# Side-chain swaps in a nanobody against a YbaB/EbfC protein

An arginine on a short loop marks this site, and the starting nanobody surrounds it with charged, polar and greasy side chains. It belongs to our target, a YbaB/EbfC family nucleoid-associated protein from an unclassified Microbacterium. Every structure here is a computer model, and every effect on binding is predicted from those models rather than measured.

Target: MDDATSRAITAMHERIDAQIAQAQRLAEDSARLTAQVESTVVEVSSSDRTVTVRARPSGAVDEVALGPSAAERDPRVLGALITETVARAQRAAAERAVSEMAAILGADSPLVAETRAELERAFPGPRGGEGIRYS

Starting nanobody: EVQLVESGGGTVQPGGSLRLSCEVSGTITINSQRGWDRQAPGKQRELVATIDFDGYTWYADSVKGRFAISRDKDKNTVYLEMNNLKPEDTAVYYCDVLNLGDGSFGGSYSWGQGTQVTVSS

Numbering runs sequentially along each chain, with no antibody scheme. The arginine is target R49, in the S46–R49 loop, and it forms a salt bridge with binder D96. The binder's CDR3 lies along the target's V41–S45 strand, while CDR2 reaches a helix bearing R88. Each mutant is built on the baseline, the best design so far, and compared with it.

## L100Y/D102L

If we built L100Y/D102L, would it outbind the baseline? Probably not; it is predicted to fall far short. In CDR3, L100 rests against target E43, V44 and S45, while D102 has no stable partner. The mutant has no reliable pose, so we cannot see what the bulkier tyrosine or the uncharged leucine does, or tell which is responsible.

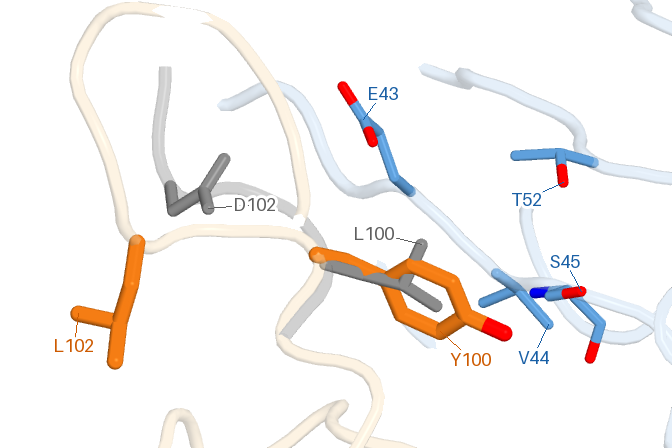
L100Y/D102L laid onto the baseline pose near target E43, V44, S45 and T52, with old side chains gray, new ones orange and target residues blue. Dashes in these pictures mark polar contacts in a single prediction; the description keeps to bonds found in a majority of the models.

## G35P/T50I

Will G35P/T50I let the binder engage more strongly? No, the prediction is weaker binding. G35 in CDR1 only grazes target R49, and T50 in CDR2 hydrogen-bonds to the backbone of target S47. Isoleucine lacks the hydroxyl for that bond, and proline constrains the chain. Either could matter, but the mutant's placement is too uncertain to say.

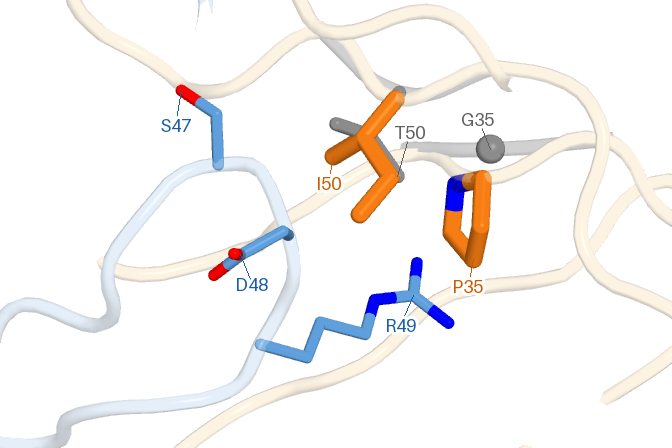
G35P/T50I laid onto the baseline pose beside target S47, D48 and R49.

## W58Y/G107L

Can we order W58Y/G107L without worrying about binding? No, a steep drop is expected. W58 in CDR2 leans on target S47 and D48, and G107 in CDR3 brushes target E43. Tyrosine keeps an aromatic face, whereas leucine adds bulk where there was no side chain. Crowding at 107 is a plausible cause, though no dependable pose emerges to confirm it.

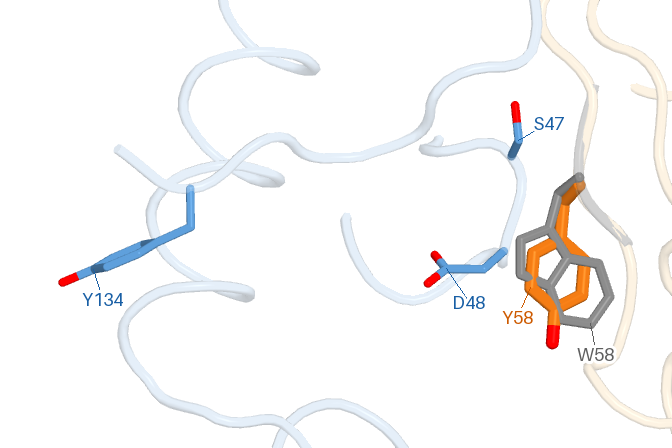
W58Y with target S47, D48 and Y134.

## D52E/Y109E

Where does D52E/Y109E stand against the baseline? Behind it in predicted binding. D52 in CDR2 hydrogen-bonds to target S47 and pairs with target R88, while Y109 in CDR3 lies against target R49. Glutamate near an arginine sounds attractive, yet the mutant cannot be placed with confidence. The longer acid at 52 may fit poorly, or the ring at 109 may be missed.

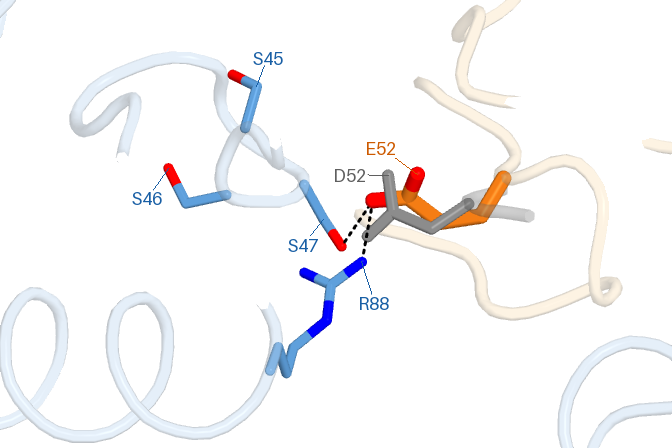
D52E with target S45, S46, S47 and R88.

## T57I/D102L

How does T57I/D102L affect recognition of the target? Predicted recognition improves. Position 57 in CDR2 skims target S47 and the C-terminal tail both before and after the swap. L102, unlike the aspartate, settles against target V42 and R96, which suggests that a greasy side chain suits the valine and the arginine's hydrocarbon stem.

The pose also shifts. Binder G101 and G103 gain backbone-to-backbone hydrogen bonds with target E43 and V41, while binder F105 leaves target E43, T52 and R54. We cannot divide the credit between the swaps, and both enter the baseline.

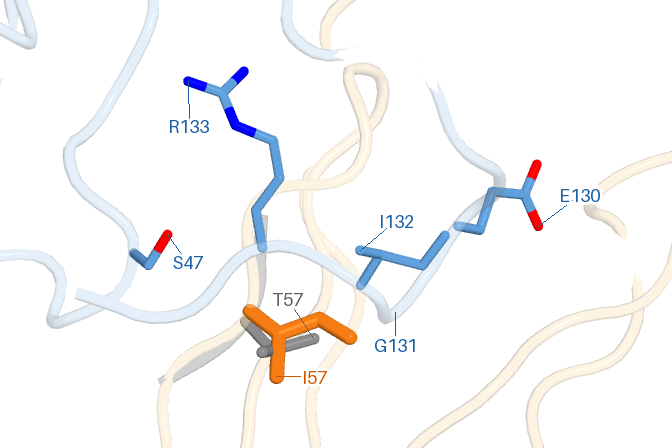
T57I with target S47 and E130 through R133.

## G101N/L102F

Consider G101N/L102F. Does it raise, lower or preserve binding? It lowers it, by prediction. In CDR3, N101 hydrogen-bonds to the backbone of target V41 and E43, but the glycine's backbone pairing with E43 disappears, as does that of binder G103 with V41. F102 fails to keep leucine's hold on target V42 and R96. Binder F105 regains contact, apparently without making up for the disturbed fit along the strand.

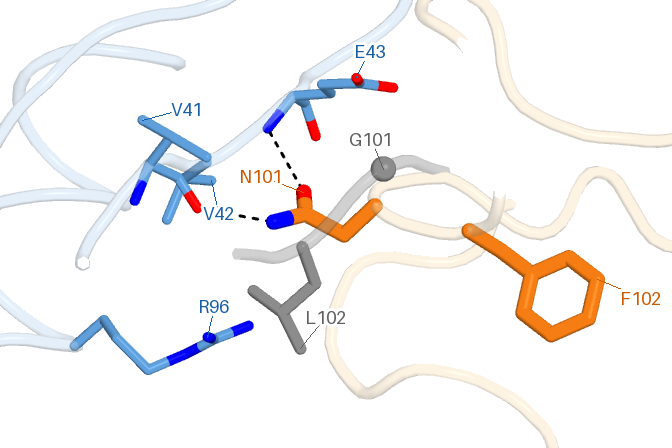
G101N/L102F with target V41, V42, E43 and R96.

## G35K/G101S

Supposing we made G35K/G101S, would it beat the baseline? Probably not; its modelled binding is far weaker, and no trustworthy pose appears. Lysine at 35 in CDR1 could bring positive charge close to target R49. Serine at 101 in CDR3 could restrict the backbone that bonds to target E43. Both explanations remain inferences.

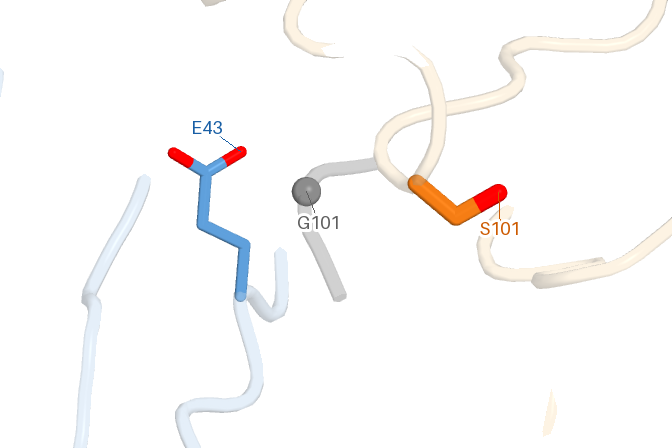
G101S laid onto the baseline pose beside target E43.

## F53K/L100T

Will F53K/L100T give the binder a stronger grip? No, a much weaker one is predicted. F53 in CDR2 sits against target V44 and A92, and L100 in CDR3 covers E43 through S45. Both swaps put polar groups where hydrophobic side chains meet V44. That offers a likely reason, although the models settle on no convincing arrangement for the mutant.

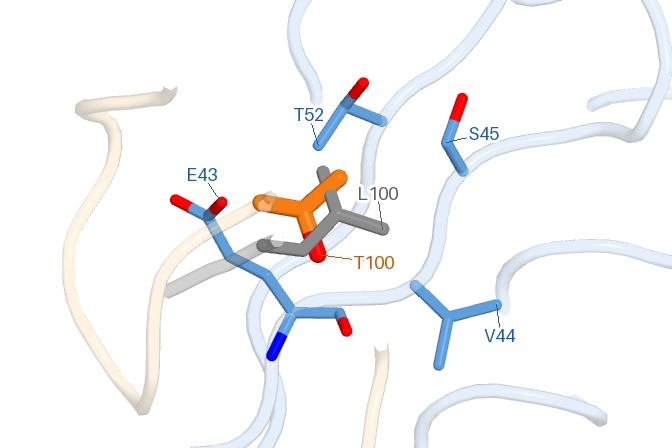
L100T laid onto the baseline pose near target E43, V44, S45 and T52.

## W58Y/G106R

Is W58Y/G106R safe to order as far as binding goes? Yes, predicted binding improves. Y58 in CDR2 keeps tryptophan's contacts with target S47 and D48, and binder framework residue L47 now reaches D48 too. In CDR3, G106 had no lasting contact, and R106 lands near target R54, a like charge. These contacts do not readily explain the gain.

Both swaps are carried forward. Since tyrosine is tolerated here, suspicion for the earlier W58Y/G107L loss leans toward G107L, though the baseline has changed in between.

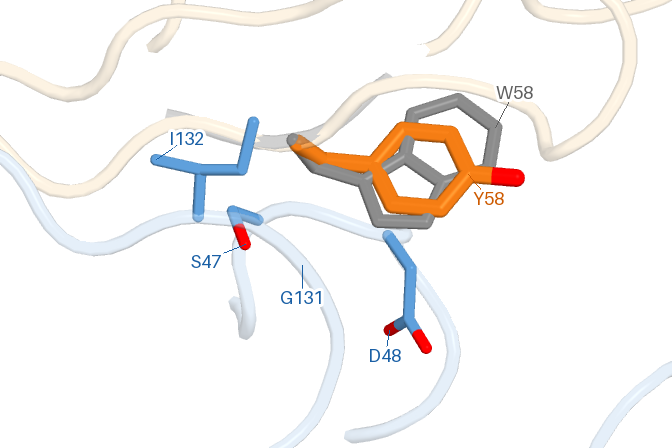
W58Y with target S47, D48, G131 and I132.

## L100F/F105S

Where does L100F/F105S place relative to the baseline? Ahead of it in computed binding. Both positions are in CDR3. F100 covers the same target E43–S45 stretch as leucine, perhaps more fully with its broad ring. F105 had no steady partner, whereas the backbone of S105 hydrogen-bonds to target R54, as does that of binder G103.

In the framework, D37 gains a salt bridge with target R49 and K64 meets target S135, while CDR1 residues I30 and N31 lose contacts. The gain belongs to the pair, and both swaps join the baseline.

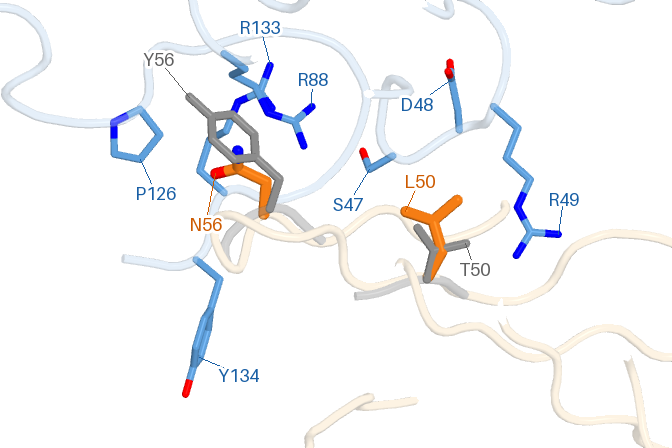
T50L/Y56N laid onto the baseline pose near target S47, D48, R49 and R88.

Correction of order is needed here, because one mutant precedes L100F/F105S and is judged against the baseline as it stood after W58Y/G106R.

## T50L/Y56N

What does T50L/Y56N do to recognition? It suffers badly in the prediction. Both positions are in CDR2. Leucine cannot make the hydrogen bond from T50 to the backbone of target S47, and asparagine lacks the ring that Y56 lays against target E84, R88 and P126. With no reliable pose, either loss remains a candidate. We return now to the baseline carrying L100F/F105S.

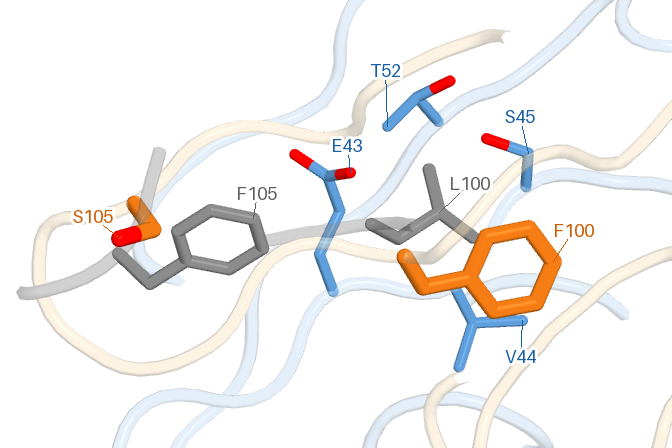
L100F/F105S with target E43, V44, S45 and T52.

## D52N/F100Y

Take D52N/F100Y. Does binding rise, fall or hold? It is predicted to fall sharply. N52 in CDR2 hydrogen-bonds to the backbone of target S45 but gives up the salt bridge with R88. Y100 in CDR3 keeps the ring's contacts and also bonds to the S45 backbone. Binder D37 loses its bridge to target R49. The new hydrogen bonds seem a poor exchange for the charge pairs, and tyrosine at 100 has again appeared in a losing mutant.

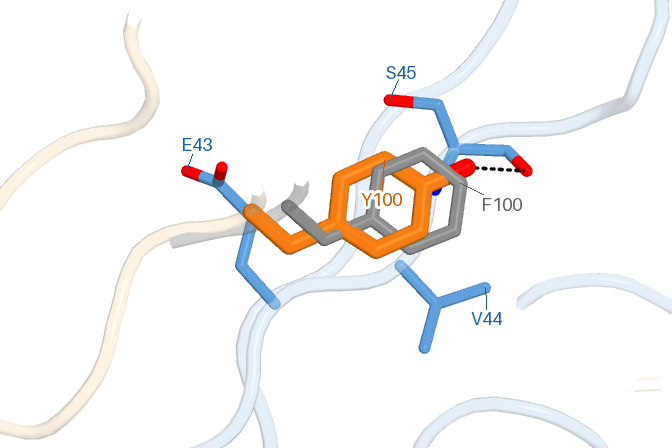
F100Y with target E43, V44 and S45.

## Y56R/L102S

If Y56R/L102S were built, would it bind better than the baseline? Probably not; it is expected to fall short. R56 in CDR2 forms a salt bridge with target E84, but it also approaches the like charge of R88 and loses the tyrosine's contact with P126. S102 in CDR3 only grazes the target where leucine rested on V42 and R96. Repulsion and lost packing may outweigh the new bridge.

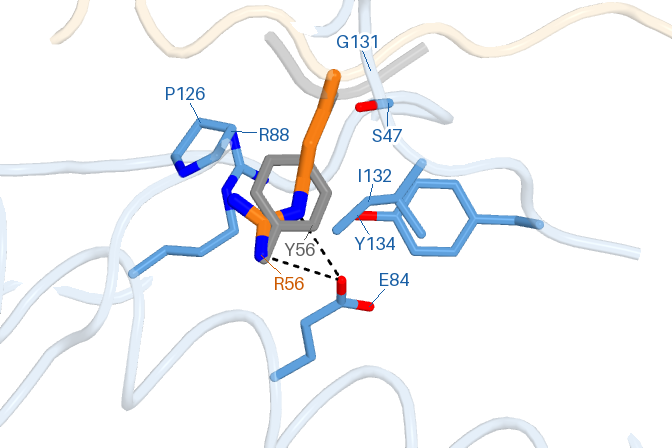
Y56R with target E84, R88, P126 and I132.

## D54W/Y56T

Will D54W/Y56T make the binder hold on more tightly? No, its modelled binding is much weaker. In CDR2, W54 lies against target V44, R88 and A92 but cannot replace aspartate's salt bridge with R88. T56 scarcely reaches the surface that tyrosine covered. Binder F53 also comes off target V44, and binder D37 parts from R49, so the extra bulk may displace its neighbours.

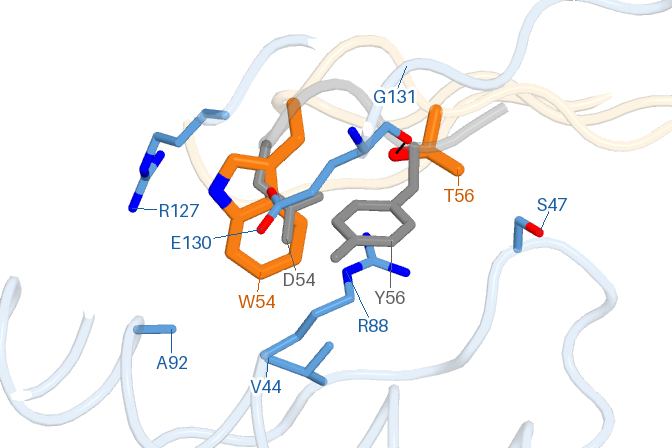
D54W/Y56T with target V44, S47, R88 and A92.

## Q33L/F100S

Could we order Q33L/F100S and count on keeping binding? No, a large loss is predicted. Q33 in CDR1 hydrogen-bonds to target R49 and the backbone of S46, while L33 merely touches S47 and R49. S100 in CDR3 bonds to the backbone of target E43 but leaves V44 and S45 uncovered. The pair seems to remove polar bonds from the loop and hydrophobic cover from the strand.

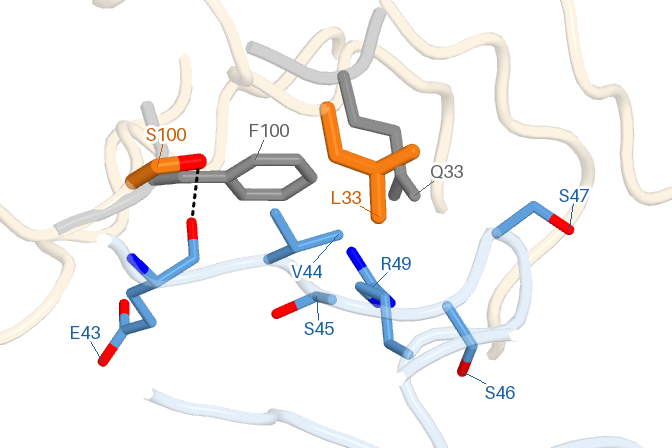
Q33L/F100S with target E43 through S47 and R49.

## What this target wants

The best design carries T57I/W58Y/L100F/D102L/F105S/G106R. Its predicted binding is far better than that of the start, with moderate confidence in the modelled interface.

Final nanobody: EVQLVESGGGTVQPGGSLRLSCEVSGTITINSQRGWDRQAPGKQRELVATIDFDGYIYYADSVKGRFAISRDKDKNTVYLEMNNLKPEDTAVYYCDVLNFGLGSSRGSYSWGQGTQVTVSS

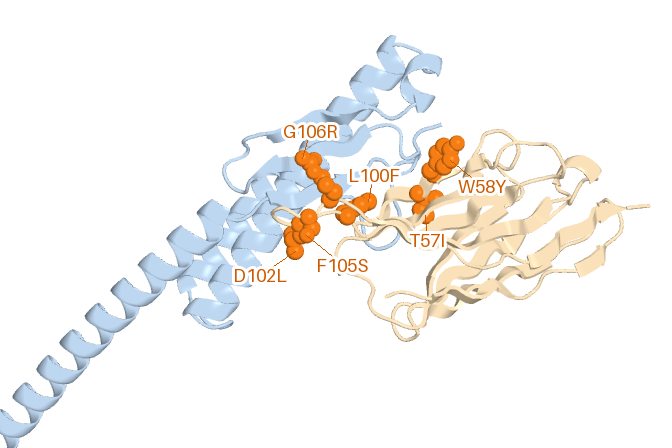
The final complex, with the target pale blue, the binder pale orange and side chains that differ from the start as orange spheres.

Because the swaps come in pairs, preferences at single positions are inferences. Along the target's V41–S45 strand, the predictions favor hydrophobic F100 and L102, with glycines at 101 and 103 pairing backbone to backbone. Nearby, binder G107 bonds to target E43, S105 bonds to R54, and R106 forms a salt bridge with E63 in the final model, despite sitting close to R54.

At the target's S46–R49 loop, they favor the hydrogen bonds of binder Q33 and T50, aromatic rings at 58 and 109, and the acids D37 and D96 facing R49. At target R88, they favor aspartates at binder positions 52 and 54, with Y56 alongside and F53 against target V44.

The predictions argue against removing those acids, putting a polar group at 100, replacing the ring at 56, making 33 or 50 greasy, or adding side chains at 35, 101 or 107.